Biochemist: The target is a GFA family protein from Xanthomonadaceae, possibly just one domain of it: MQANPTAATPLVATCHCGGTRIEVAVPPPELTACNCSFCSKRGGLWTYYPRDQVVVHATLHRASYSSDRMQHVHYHCARCGCSTHSDLLCSWTEDGPDFSQPRVCVNARLFDGLDLSALPVVELDGRNEW

The starting minibinder has 66 residues: QINLTPQQLEFILSQLEDGSGGHPAAKHILKYSEREILDFMRKNGFSKEEQEEGIRIRRRVARRRQ

Here is the predicted structure of the unmutated complex.
Amino acid sequence: MQANPTAATPLVATCHCGGTRIEVAVPPPELTACNCSFCSKRGGLWTYYPRDQVVVHATLHRASYSSDRMQHVHYHCARCGCSTHSDLLCSWTEDGPDFSQPRVCVNARLFDGLDLSALPVVELDGRNEW
Amino acid sequence: QINLTPQQLEFILSQLEDGSGGHPAAKHILKYSEREILDFMRKNGFSKEEQEEGIRIRRRVARRRQ
């Protein structure tokens, strides 16, 4: 139970081997679980930040996946296999994708010291929605 | 009358092509009829191939809503 956030320290996510280190300015307000094929096979639990709220410090073994048509870039650690983060070109609004608001997606399972069970989870049904 | 730029439409379609990760994209493509999308794509210089692909994607998304 924390009573005073005035001395808040950035939350840190690391892959298993430590080769990727990500700092975020604030704890995630919610998590996203997506059951689409890509997300299911990576096993991630996603949280999204404006680009200026995320600092990627270490990328010793960073590898990426992007298809020509997806245009997002999805990163993982090539040494230990963890899905780590993604560079997303937009945020989604009621009026469609907003490219003036790019996002960084972080695999929240990598956050050190974060109790994921305490956060709300938004379920996305990518397998059945289309 | 489509409230999207050509870039937005192209991106929406790219997210729906192979079934991964594009859930917000599905609602945006279904807001508009096939005719509206085709007319928009034609007016905005999309190739014949892009037009055909866009309609195929929308049809697949619409069928999965049934």

Where do they meet?

Structural biologist: Mostly on target loops. The binder's first helix sets Phe11 against target His72, Cys90, Trp92, Pro97 and Phe99, while its second reaches Trp92, Leu124 and Trp130. Every structure and binding outcome here is computed, not measured.

Biochemist: True or false: Glu17Asp, His23Asp, Ala25Asp and Arg64Glu would boost the binder's affinity.

Structural biologist: False; predicted affinity goes down, and no reliable pose emerges. Binder Glu17 pairs with target Arg69, His23 meets Leu124 and Ala25 meets Trp92. Carboxylates may suit those hydrophobic neighbours poorly.

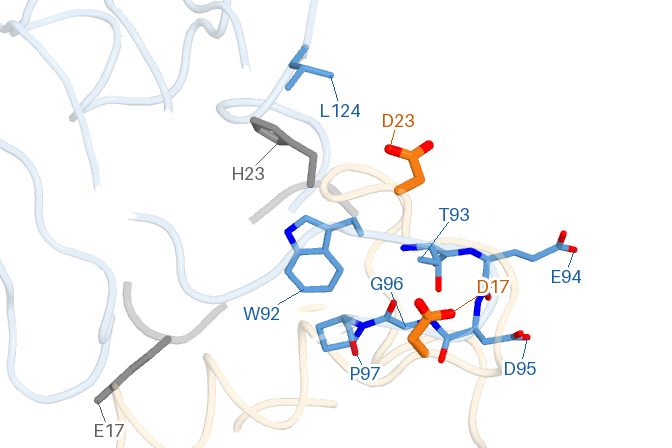
His23Asp and Glu17Asp overlaid on the parent's pose, old side chains gray and new orange, with target residues including Trp92 and Leu124 blue. In every panel, a dashed line is a polar contact in that particular model; the description keeps to bonds found in a majority of the models.

Biochemist: Does Ile12Leu reduce binding?

Structural biologist: No, predicted binding holds. Leucine keeps isoleucine's contacts with target Trp92 and Pro97 and adds Phe99. The pose shifts, gaining salt bridges but losing the hold of binder Gln8 and Phe11 on Pro97, perhaps an even trade. Ile12 stays.

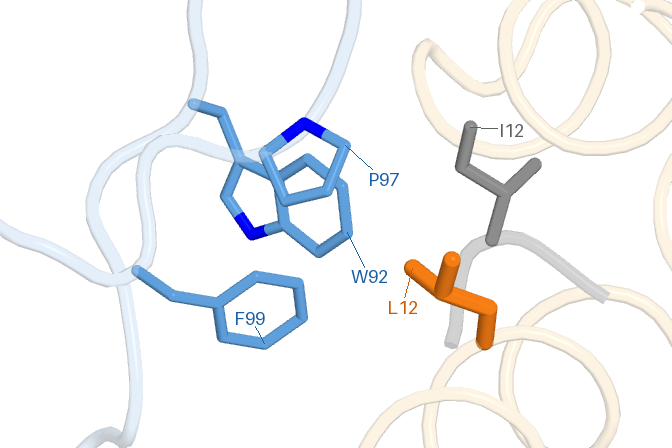
Ile12Leu with target Trp92, Pro97 and Phe99.

Biochemist: Your verdict on Leu4Asp, Gln8Ser, Gln15Asn and His23Lys: help, hindrance or neither?

Structural biologist: A predicted hindrance, with no dependable pose. Binder Gln8 hydrogen-bonds to the backbone of target Pro97, and Gln15 rests on Trp92. Shorter side chains may not reach.

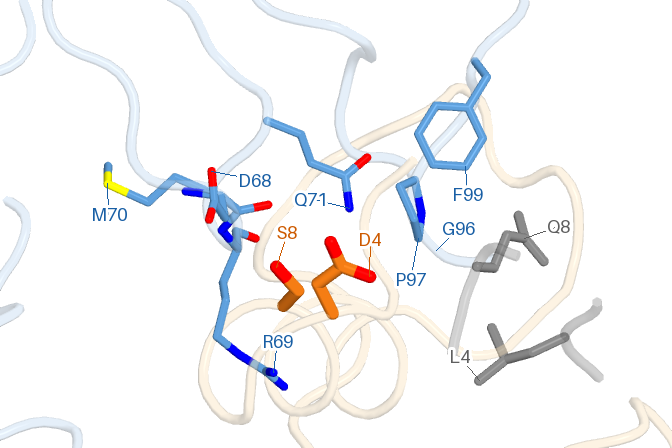
Leu4Asp and Gln8Ser overlaid on the parent's pose, with target Gly96, Pro97 and Phe99.

Biochemist: Would Gln8His, Phe11Ile, Val61Leu and Arg64Lys disrupt binding?

Structural biologist: Yes, predicted binding suffers and the placement becomes uncertain. Isoleucine probably cannot fill the pocket around binder Phe11, though the other mutations may contribute.

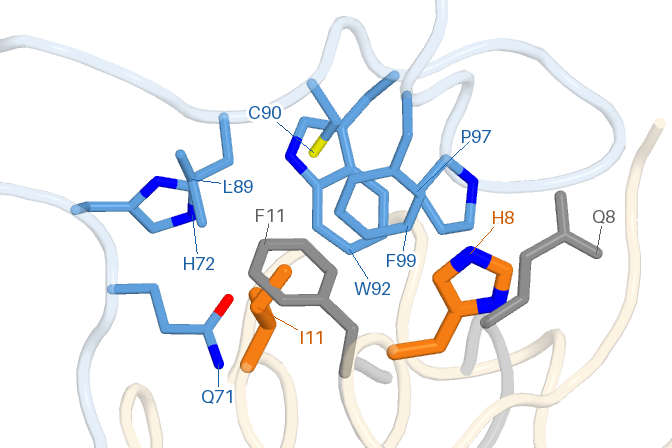
Phe11Ile and Gln8His with target His72, Trp92, Pro97 and Phe99.

Biochemist: True or false: Ile12Tyr, Ser14Asp, Ala25Val and Arg65Lys would raise affinity.

Structural biologist: False; computed affinity falls, without a trustworthy pose. Binder Ile12 and Ala25 both lie against target Trp92, where larger residues may crowd the ring.

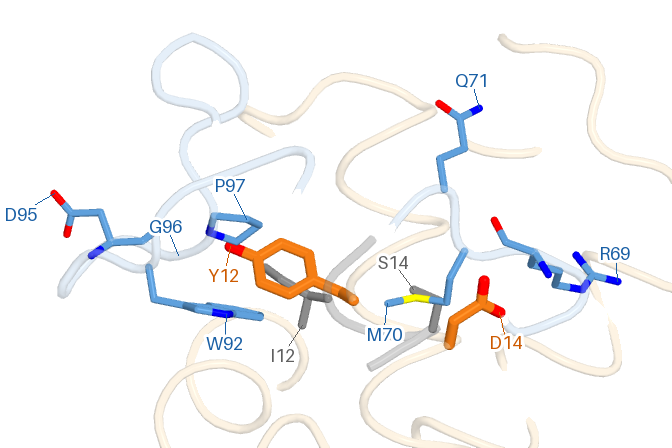
Ile12Tyr and Ser14Asp with target Arg69, Met70, Trp92 and Pro97.

Biochemist: Do Leu16Ile and His28Gln reduce binding?

Structural biologist: No, they greatly increase predicted binding, and this becomes the parent sequence. Gln28 keeps histidine's contact with target Trp92 and its hydrogen bond to the Thr93 backbone, gives up Glu94, and adds a bond to the Gly96 backbone. A flexible amide plausibly suits that loop. Ile16 only grazes Trp130, but binder Gln15, Asp18 and Gly19 gain hydrogen bonds, so neither mutation earns sole credit.

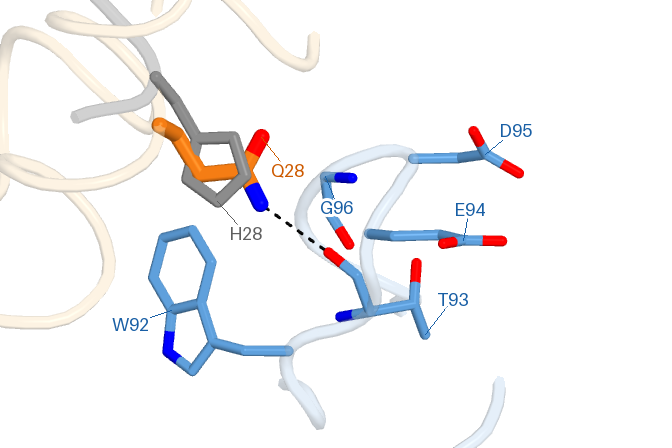
His28Gln with the target loop from Trp92 to Gly96.

Biochemist: Phe11Ile, Ser20Met, Gly22Ile and His23Tyr: help, hindrance or neither?

Structural biologist: A large predicted hindrance, leaving no convincing pose. The binder again loses its Phe11 ring, while added bulk may crowd positions 20, by target Phe38, and 22 and 23, by Trp130.

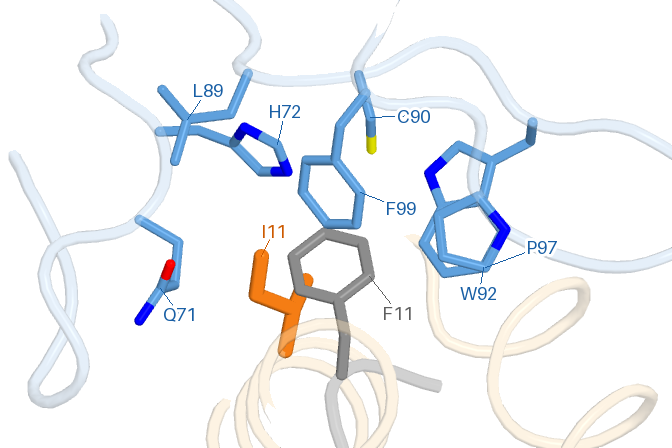
Phe11Ile with target His72, Cys90, Trp92, Pro97 and Phe99.

Biochemist: Would Gly21Gln disrupt binding?

Structural biologist: No, modelled binding looks undisturbed. Glycine has no steady contact, whereas glutamine touches target His72 and Trp92 and hydrogen-bonds to the latter. Binder Gln7 loses Phe99, possibly offsetting that. The parent sequence stands.

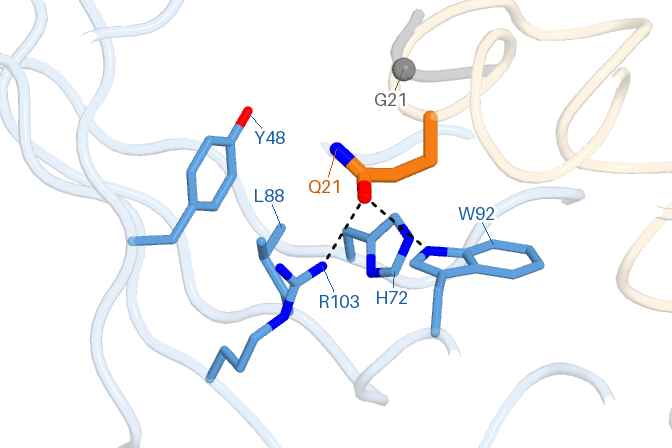
Gly21Gln with target Tyr48, His72 and Trp92.

Biochemist: True or false: Gln15Asn, Gly21Met, His23Tyr and Gln28Asp would boost affinity.

Structural biologist: False; predicted affinity drops sharply, and the pose is unresolved. Binder Gln15 bonds to target His72, and Gln28 to the loop backbone. Asparagine may fall short, and aspartate cannot donate hydrogen bonds to backbone carbonyls.

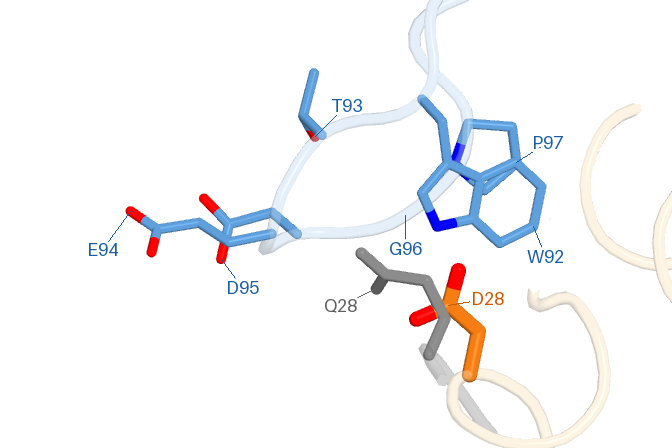
Gln28Asp with the target loop from Trp92 to Pro97.

Biochemist: Does Gln7Arg reduce binding?

Structural biologist: No, it increases predicted binding and joins the parent sequence. Both residues lie against target Phe99, and binder Gln15 loses its Met70 contact, so the contacts don't explain the gain. Arginine's charged group may favor the aromatic ring.

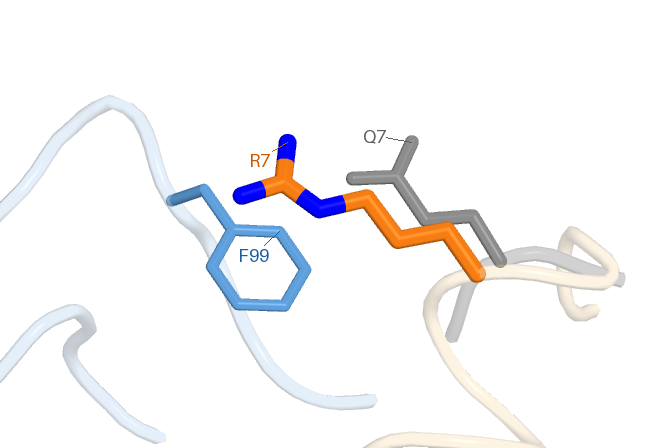
Gln7Arg with target Phe99.

Biochemist: What is your verdict on Glu10Arg, Asp18His, Gly21Gln and Pro24Gln?

Structural biologist: A predicted help, and all four enter the parent sequence. His18 trades aspartate's bond to target Ser67 for contact with Arg69, keeping Met70. Gln21 nestles against Tyr48 and Trp92 and hydrogen-bonds to Trp92. Gln24 touches Trp92 as proline does, and position 10 still lacks steady contact. Gly21Gln alone is neutral in the earlier parent, so the gain may need the combination.

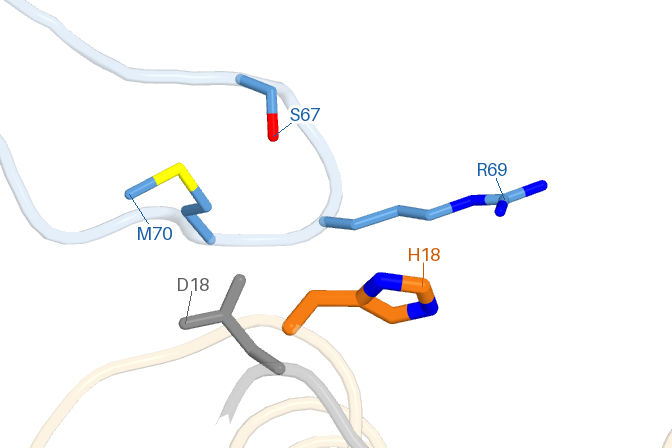
Asp18His with target Ser67, Arg69 and Met70.

Biochemist: Would Ser20Gln and Lys31His disrupt binding?

Structural biologist: Yes, severely, in the prediction. Binder Ser20 only brushes the target, while glutamine presses against Cys39 and His74. His31 loses lysine's hydrogen bond to the target Glu94 backbone. Crowding or that lost bond could be responsible.

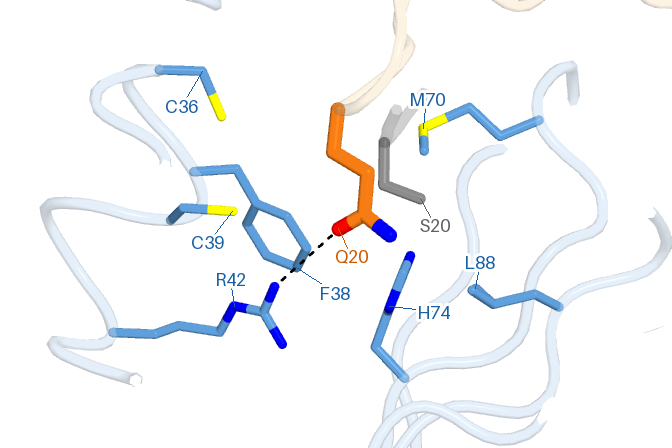
Ser20Gln with target Cys36, Cys39, His74 and Leu88.

Biochemist: True or false: Ile12Leu and Ser20Gly would improve affinity.

Structural biologist: False; computed affinity falls steeply. Leu12 keeps target Trp92 and Pro97, Gly20 skims different neighbours from serine, and binder Gln8 loses its bond to the Asp95 backbone. Since Ile12Leu is tolerated in the starting design, I suspect glycine loosens the binder's loop.

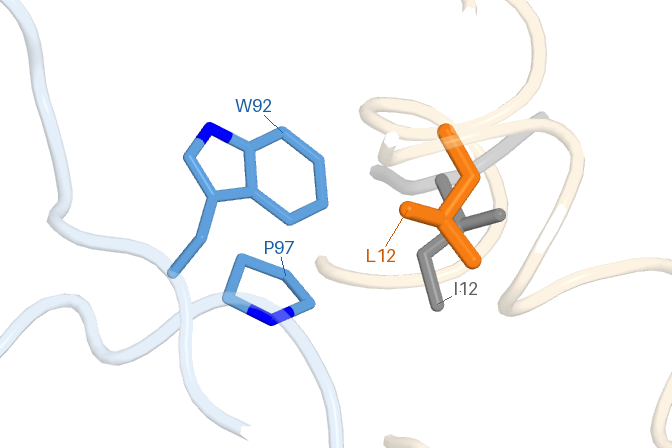
Ile12Leu with target Trp92 and Pro97.

Biochemist: Do Leu4Phe, Arg60Phe, Val61Ile and Arg65Glu reduce binding?

Structural biologist: Yes, predicted binding is greatly reduced, with no settled pose. Binder Val61 rests on target Trp130, and Arg65Glu puts a negative charge near target Glu129. Positions 4, 60 and 65 touch only lightly, so the cause is unclear.

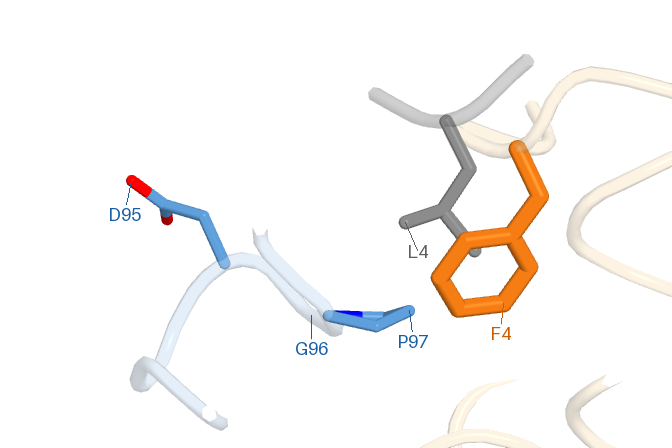
Leu4Phe with target Asp95, Gly96 and Pro97.

Biochemist: Arg7Val and Arg60Gly: help, hindrance or neither?

Structural biologist: A predicted hindrance. Valine hardly reaches target Phe99, which arginine covers. Gly60 loses a faint contact with Trp130, and binder Val61 leaves that ring too, despite gains elsewhere. Lost reach and a less stable helix are both plausible.

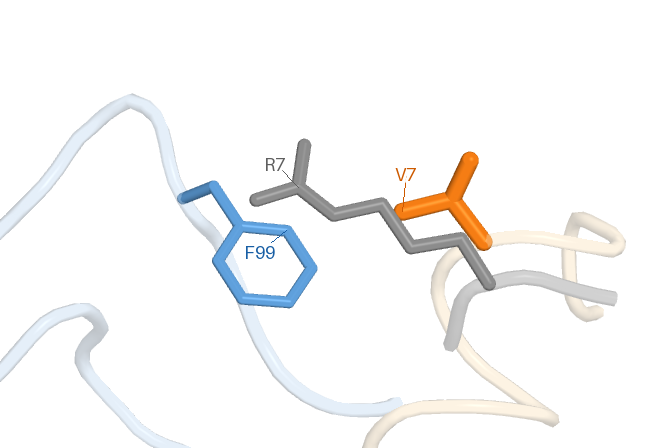
Arg7Val with target Phe99.

Biochemist: Would Gln21Lys disrupt binding?

Structural biologist: Yes, predicted binding is badly disrupted, and no reliable pose remains. Binder Gln21 fits against target Tyr48 and Trp92, bonding to the latter. Since glycine is tolerated here earlier, a partly buried charge is a likelier problem than the lost bond alone.

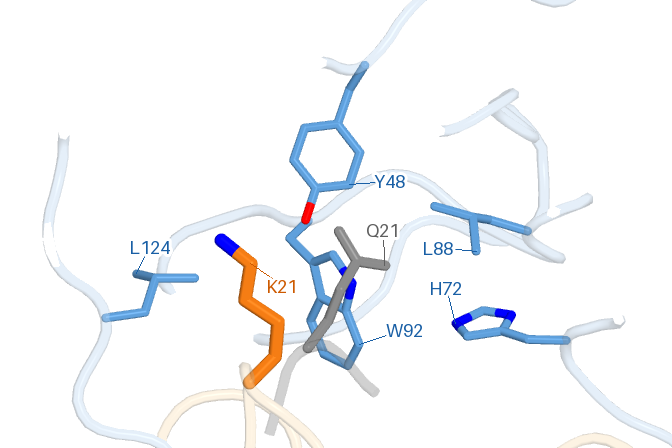
Gln21Lys with target Tyr48, His72, Leu88 and Trp92.

Biochemist: True or false: Arg7Val, His23Val, Gln24Trp and Ala25Ile would boost affinity.

Structural biologist: False; modelled affinity plunges, and the placement is uncertain. Binder Gln24 and Ala25 already touch target Trp92, so this much bulk may clash. Valine also shortens the side chains facing Phe99 and Trp130.

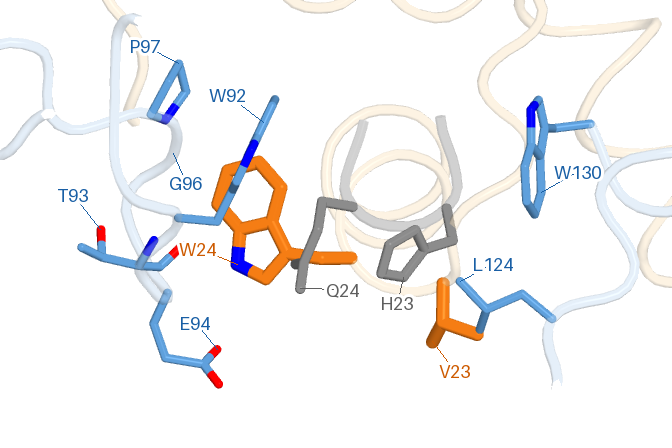
Gln24Trp and His23Val overlaid on the parent's pose, with target Trp92, Leu124 and Trp130.

Biochemist: Do Ile12Glu, Ser20Asp, Val61Ile and Arg64Tyr reduce binding?

Structural biologist: Yes, greatly in the prediction, with no dependable pose. Glu12 brings charge to a hydrophobic contact with target Trp92 and Pro97. Tyr64 replaces an arginine that lies along target Asn128 to Trp130 and bonds to the Trp130 backbone. Any of the four could contribute.

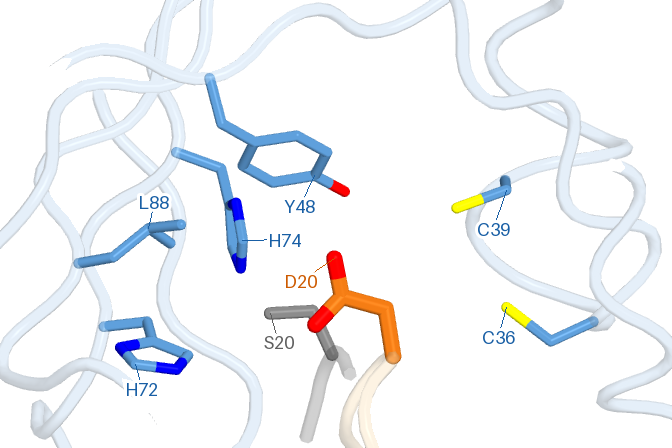
Ser20Asp with target Cys39, His72, His74 and Leu88.

Biochemist: And your verdict on His18Phe with Gln24Leu?

Structural biologist: Neither help nor hindrance, as predicted binding stays level. Phe18 keeps target Arg69 and Met70, and Leu24 keeps Trp92, suggesting these positions need packing more than polarity. The parent sequence stays.

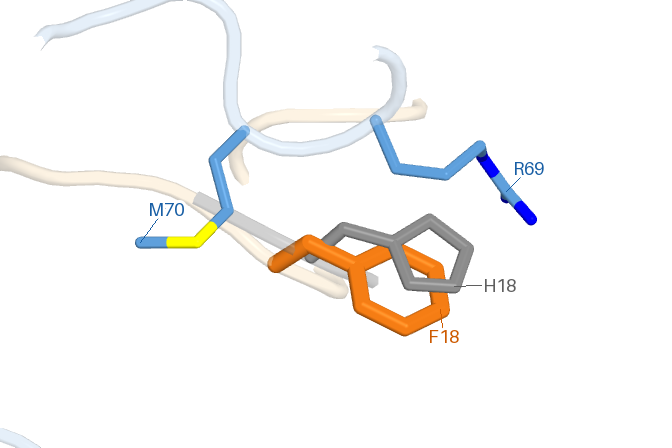
His18Phe with target Arg69 and Met70.

Biochemist: Which design is best overall?

Structural biologist: The one carrying Gln7Arg, Glu10Arg, Leu16Ile, Asp18His, Gly21Gln, Pro24Gln and His28Gln. Its modelled interface is confident, and its predicted binding far exceeds the starting design's: QINLTPRQLRFILSQIEHGSQGHQAAKQILKYSEREILDFMRKNGFSKEEQEEGIRIRRRVARRRQ

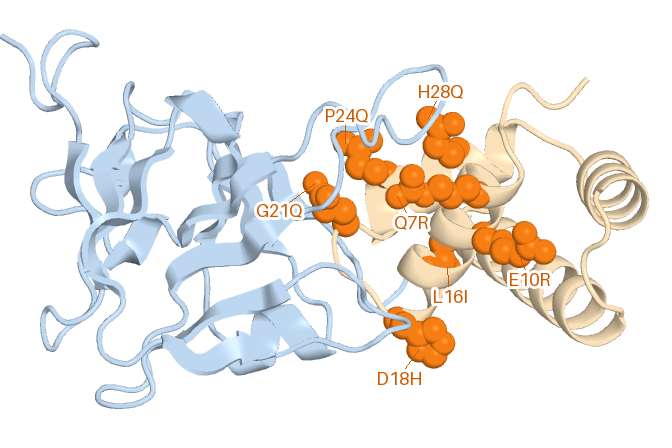
The final complex, target pale blue and binder pale orange, with side chains that differ from the start as orange spheres.

Biochemist: So what does this target want from a binder?

Structural biologist: The predictions favor surrounding target Trp92 with the binder's aromatic Phe11, aliphatic Ile12, small Ala25 and neutral Gln21. They favor long hydrogen-bonding side chains: Gln8, Gln28 and Lys31 for the target backbone from Thr93 to Pro97, and Gln15 for Met70 and His72. Binder Arg7 covers target Phe99, while His23, Val61 and Arg64 hold Trp130. Positions 18 and 24 accept polar or hydrophobic packing residues.

They disfavor lysine at binder position 21 most clearly. With less certainty, because those mutations come in groups, they argue against shrinking Phe11, shortening the hydrogen-bonding glutamines, replacing Ser20 or His23, and putting acidic residues or much extra bulk against target Trp92.